Mutating a nanobody against a G1 family glutamic endopeptidase

The starting design was a 116-residue nanobody modelled on a G1 family glutamic endopeptidase from the Terrabacteria group. Every structure and outcome here came from prediction, and none was measured at the bench.

Target: MTSTGTPFTSITGTWKVPAVSPTKTATYSSNWIGIDGFNNSSLIQTGTESDYYSRSAHYAVWWEILPAAETPITTMTVHPGDVMTASITRGVNSVWTITIADASTGQSSTTTHTYTGPLTSAEWIEEAPTIGGRVATLAHYGSATFDPGTANGITPGFTAADSGAMVQKGIQVSTPSVPDVEADGFNVAYGSTAPSAP

Starting binder: QVQLVESGGGLVQPGGRLRLSCAASGFTVRINAMQWYRQSPGTERELVAAIAMASGTPDYGDSVKGRFTISRDNAKTTVYLEMNSLKPEDTATYYCSAETRFEEYWGRGTQVTVSS

Folding the sequences together gives this model.
């Protein structure tokens, strides 16, 4: 997550949809980019889900503007291993454009929405989503790569201080790498061992 | 310092009502969800109610559905549990929890005793 005094008015990201391993109970994961939501209740975001439930893996594409629920993008079908590119950009009159594209299939979606928020953070996230008033158990996604990304049209300049790991029930279940040499990419692995930088 | 402070517990007669509060402070990241759990001696901790902080969507354990209501006040970073039609089986220590993207946090608990 990146925070500055300058408002964030655009974000781009590129990630590969992770495959998830079978689990005994339902598990969920999301890869997304967004603006706001780090320390406030505003968030505009788009991404993919890699989930395991009903004895199979499930993948989806979506966008979301809090407090409303996520909106599935049913015109796109994504598969594990697909390379996704996405952008969220402020236009005029608080109208924002969300674009997400699957470079592997050639499918894309572009939508526009009114959004007003403090514009104080930009983020590239692998996480367990909130379902039914609880943070879900994280799916076994192996590893996810975010590379490259931009904030306000330029390199975000990732540092180690921008990163965070996830702990569930006392066990570290998600661990980021250090940023890459260009400071616009990182890996995040399931488990407690940091992966190599991309 | 992150804190979750529960209040509103006490002794009440069967059929009575109580309102628990949990005030969260010191968080530097958004709280995604908050919950109430309870535990009686010799039992495992059980989920009573949960709420997604952004949407306000609640969820309830089967034993309290229809009798308890969870709500939140995001301006105060506080959740409430309205407990109605209380039964002796509701006697327990009630714990507040909060979940961020990174980890979960727990309060110290407040005692609720339902007896005549």

Residues are numbered sequentially along each chain, not by an antibody scheme. The binder's CDR1 lay against the target's G37–N40 loop, while its CDR3 reached target F38 and the strands carrying I125, E127 and V167. All three CDRs, along with framework L47, met the target's G133–V135 loop. Mutations below are always in the binder, and the residues they contact are the target's.

The first mutant combined A50Y and S55T in CDR2 with F102V in CDR3. A50 had rested on G133, S55 had grazed P67, and F102 had lain against F38 and G164 while pairing backbones with V167. With these introduced, predicted binding weakened greatly. No reliable pose emerged; crowding at 50 or loss of the aromatic ring at 102 could have been responsible.

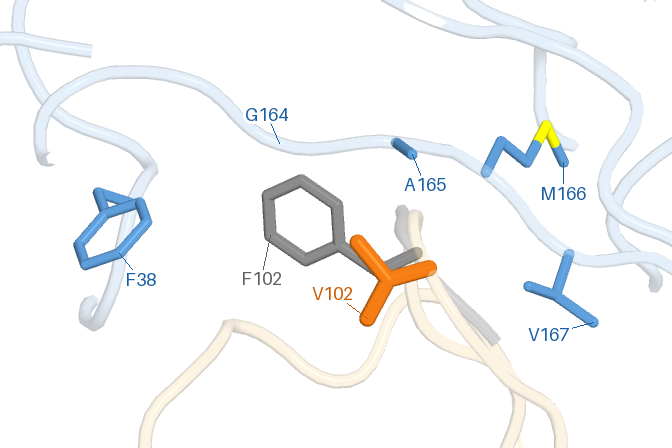
F102V overlaid on the earlier pose near F38, G164 and V167, with the old side chain gray, the new one orange and target residues blue. Throughout, dashed lines are the polar contacts of just the one model drawn; the text goes by what most predictions agree on, which may be fewer bonds.

Next came A33S and Q35Y in CDR1. A33 had brushed T130, G133 and R134, and Q35 had hydrogen-bonded to the G133 backbone and leaned on R134. Predicted affinity fell far below that of the starting design. The binder could not be placed with confidence, leaving the cause open.

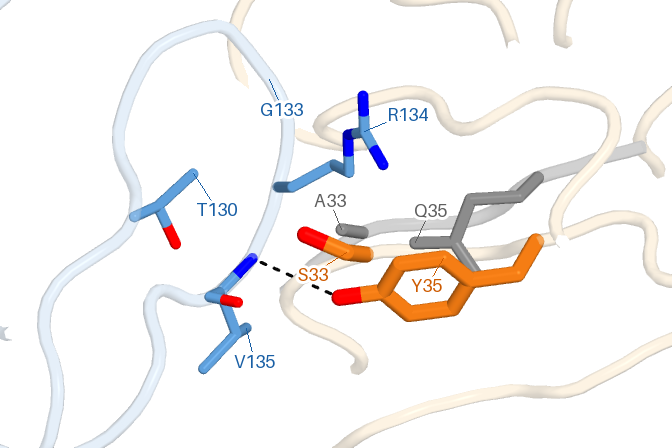
Q35Y and A33S near target T130 and G133–V135.

R30E, R101I and E104I followed. R30 had hydrogen-bonded to the backbone of G37 and F38, R101 had touched I125 and formed a salt bridge with E127, and E104 had skimmed K169. The modelled hold became much looser. There was no trustworthy pose, and the effects of three charge changes could not be separated.

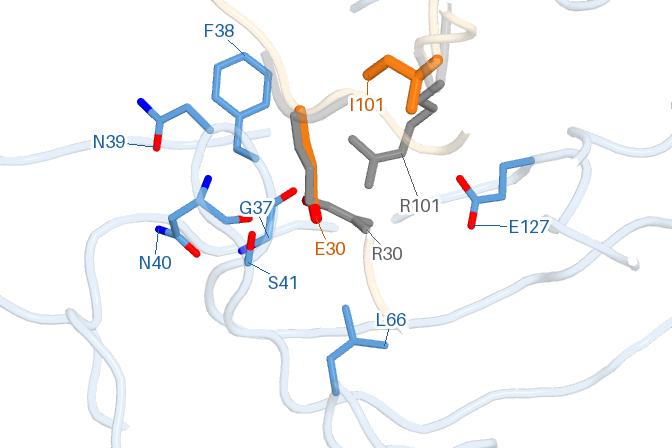
R101I and R30E overlaid on the earlier pose near target E127 and G37–S41.

E103V altered a CDR3 glutamate that only grazed V167. It was expected to lower affinity sharply. The pose became uncertain, which so marginal a contact did not explain.

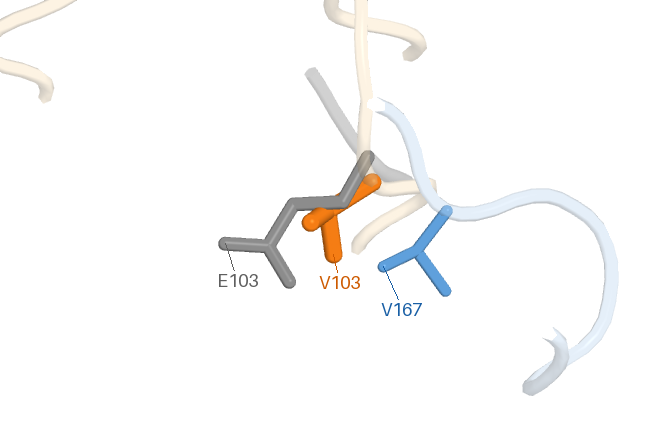
E103V overlaid on the earlier pose beside target V167.

N32R, A33S and R101I were evaluated together. N32 had lightly touched T130 and V135, A33 had sat near G133, and R101 had paired with E127. The combination helped predicted binding and became the best design so far. R32 took over the E127 salt bridge, hydrogen-bonded to the A128 backbone and lay on V135, while I101 only brushed E127 and M166. S33 bonded to the G133 backbone as Q35 let go of it, and binder T57 met G132. A small hydroxyl plausibly suited this exposed glycine backbone, though no mutation could be credited alone.

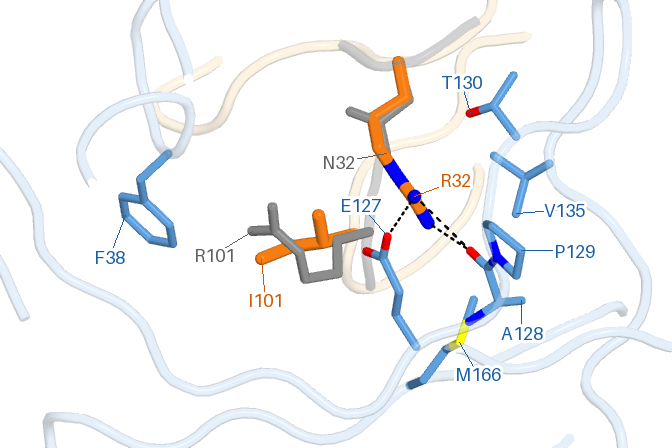
R101I and N32R near target E127, A128, V135 and M166.

V29A and E99I were swapped into that design. V29 had rested on F38, and E99 had touched V135 and hydrogen-bonded to its backbone. The result was a weaker predicted binder. A29 hardly reached F38, and I99 kept the V135 contact without the hydrogen bond. Either loss may have outweighed a new contact between binder D59 and G133.

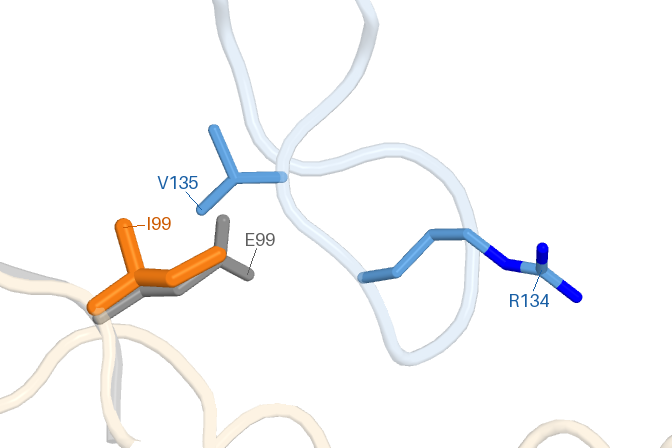
E99I beside target R134 and V135.

R32N and T57K restored the asparagine at 32, where arginine had engaged E127, A128 and V135, and changed a CDR2 threonine lying on G132. With both introduced, predicted binding improved, and this became the best design so far. N32 again only skimmed T130 and V135, K57 stayed on G132, and I101 settled against E127. The salt bridge was evidently dispensable here, perhaps because exposed charge pairs barely repay the cost of shedding water.

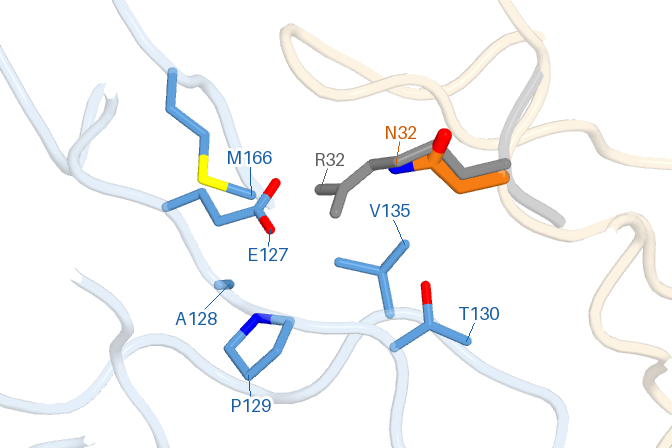
R32N near target E127, A128, T130 and V135.

The next mutant carried R30Y and N32H. R30 had held the G37–F38 backbone, and N32 had been at the edge of T130 and V135. Computed affinity decreased greatly relative to the best design so far. No dependable pose remained; losing the arginine's bond to G37 was one possible cause.

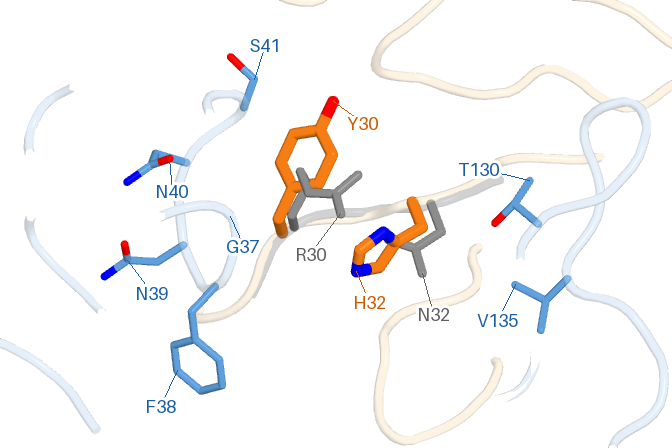
R30Y and N32H near target G37–S41, T130 and V135.

A50V enlarged a CDR2 alanine tucked against G133 and R134. The predicted hold was far looser. V50 touched the same residues, but binder S33 lost R134, I51 lost its backbone bond to G133, and K57 left G132. The branched side chain probably pushed the target loop away from its other partners.

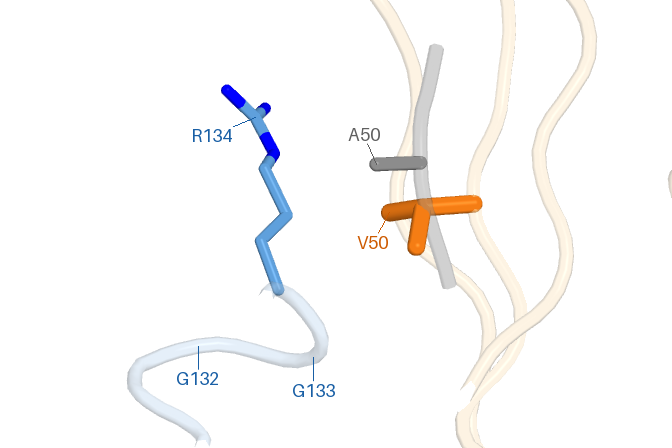
A50V against target G132, G133 and R134.

S55T, D59T and I101H came next. S55 had brushed P67, D59 had touched G132 and hydrogen-bonded to the G133 backbone, and I101 had lain on I125 and E127. The set was expected to reduce affinity severely. It gave no credible pose, possibly because it disturbed both the CDR2 bond and the CDR3 packing.

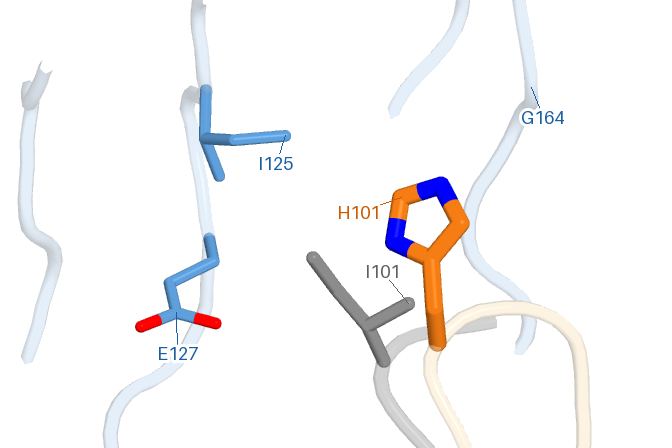
I101H overlaid on the earlier pose near target I125, E127 and G164.

V29A was evaluated with N32I, changing the valine on F38 and the asparagine close to T130 and V135. The pair hurt predicted binding. A29 still reached F38 and I32 lay on V135, but binder S33 lost R134, and A50 and I51 lost G133. Added contact at 32 apparently did not make up for a looser fit around that loop.

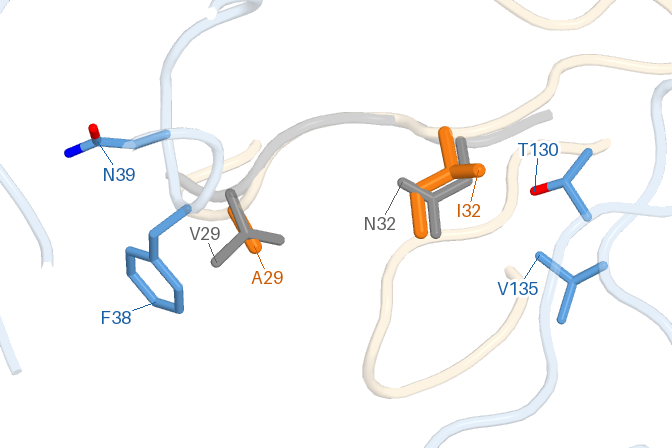
N32I and V29A near target F38, N39, T130 and V135.

I51P was swapped in at a CDR2 residue whose backbone hydrogen-bonded to that of G133. This made a much weaker binder in the model. P51 scarcely met G133, and binder S33 and A50 also lost it, although M53 gained contact with T130 and G133, and R30 with G37. Proline lacks an amide hydrogen and restricts the backbone, so it probably spoiled the main-chain pairing.

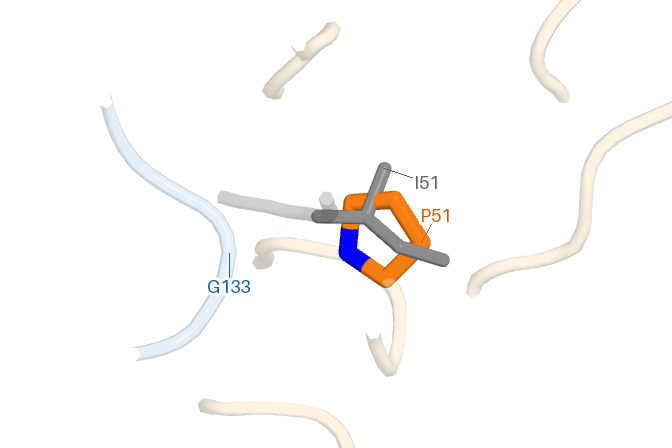
I51P beside target G133.

R30T and I101Y replaced the arginine bonded to G37 and F38 and the isoleucine on I125 and E127. Once they were introduced, predicted binding weakened drastically. The pose was unreliable; a short side chain at 30 or a bulky ring at 101 might each have fitted poorly.

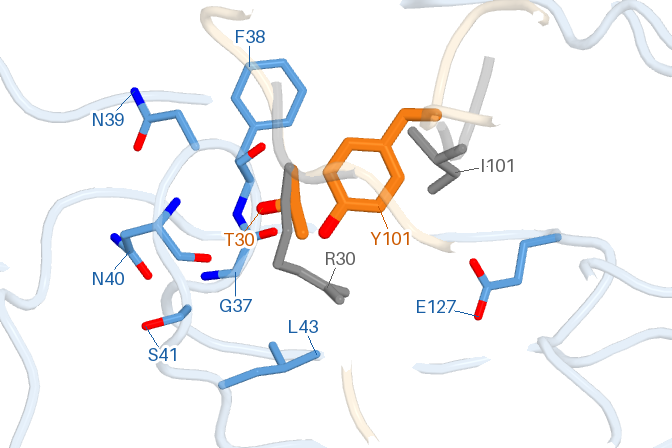
I101Y and R30T overlaid on the earlier pose near target E127 and G37–S41.

Another mutant carried Q35W, I101K and E104L. Q35 had leaned on R134, I101 on I125 and E127, and E104 had grazed K169 and G170. Predicted affinity dropped far below the best design so far. No convincing pose was found, so placing a positive charge near E127 was apparently not enough to carry this combination.

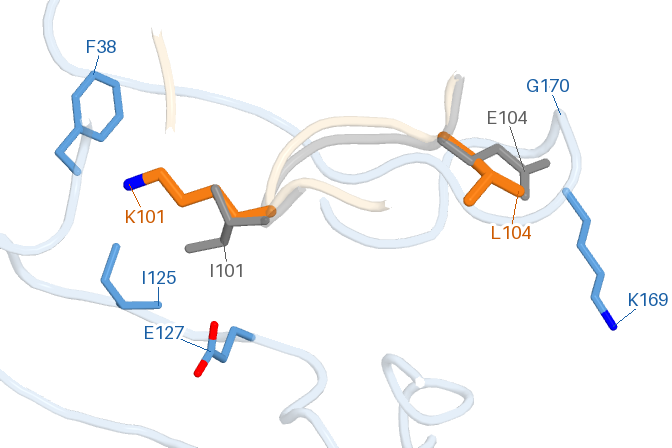
I101K and E104L overlaid on the earlier pose near target I125, E127, K169 and G170.

R30S on its own shortened the arginine that hydrogen-bonded to the G37 and F38 backbone. The computed hold loosened greatly. S30 kept the main-chain pairing with F38 and bonded to the backbone of F38 and N40, but the G37 bond disappeared, as did binder D59's bond to G133. Arginine's reach and charge likely mattered, consistent with the losses in mutants carrying E, Y or T here.

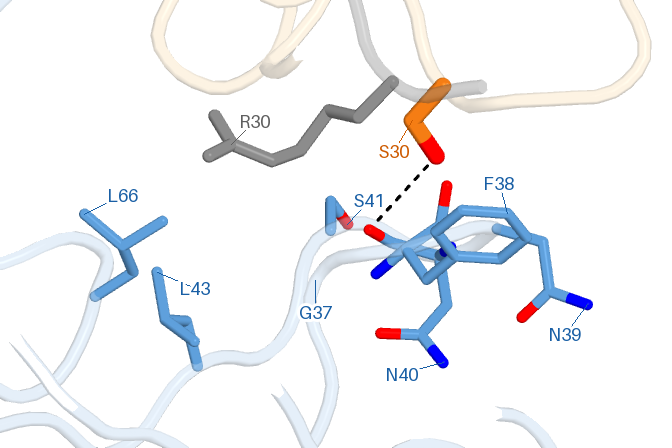
R30S against target G37, F38, N39 and N40.

Q35Y was tried alone, replacing the glutamine resting on R134. It was expected to raise affinity, and it became the best design so far. Y35 lay against R134 and hydrogen-bonded to the V135 backbone, which binder E99 no longer did. An aromatic ring likely suited the arginine while its hydroxyl reached the main chain. The same Y35 and S33 pair had fared badly before I101 and K57 were present, so its value seemed to depend on context.

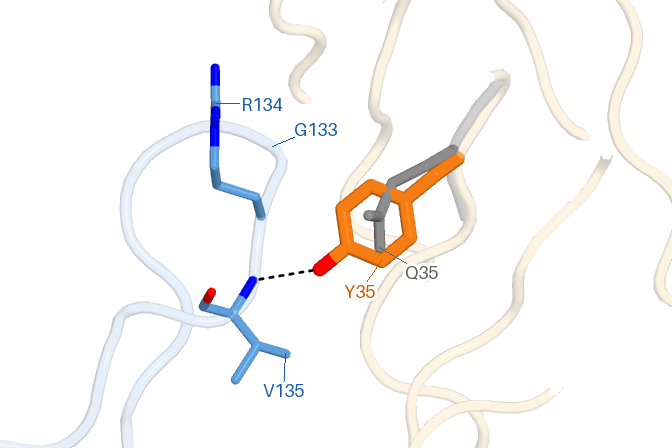
Q35Y beside target G133, R134 and V135.

That mutant was the best overall. It carried A33S, Q35Y, T57K and R101I, had a confidently modelled interface, and was predicted to bind far better than the start.

Final binder: QVQLVESGGGLVQPGGRLRLSCAASGFTVRINSMYWYRQSPGTERELVAAIAMASGKPDYGDSVKGRFTISRDNAKTTVYLEMNSLKPEDTATYYCSAETIFEEYWGRGTQVTVSS

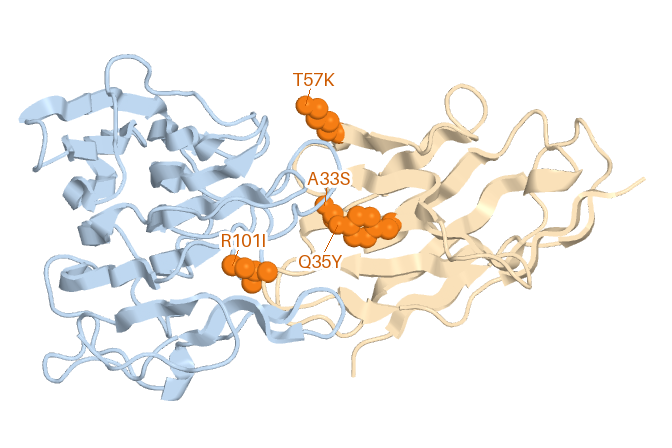
The final complex, with the target pale blue, the binder pale orange and side chains that differ from the start as orange spheres.

The predictions favored a close fit around the target's G132–V135 loop. On the binder, that meant a small alanine at 50, backbone hydrogen bonds from 51 and 52 to G133, and polar S33 and D59 bonding to that same glycine. Target R134 was met by aromatic Y35, hydrophobic L47 and a salt bridge from D59, while K57 covered G132 and E99 touched V135. At the target's G37–F38 loop, the predictions favored long, cationic R30, with hydrophobic V29 and F102 against F38. Aliphatic I101 served beside I125 and E127 without a salt bridge, although the changes at 29, 59, 101 and 102 were never isolated. The predictions argued against extra bulk at 50, proline at 51, replacing R30, and assuming that a lightly contacting residue such as E103 was free to change.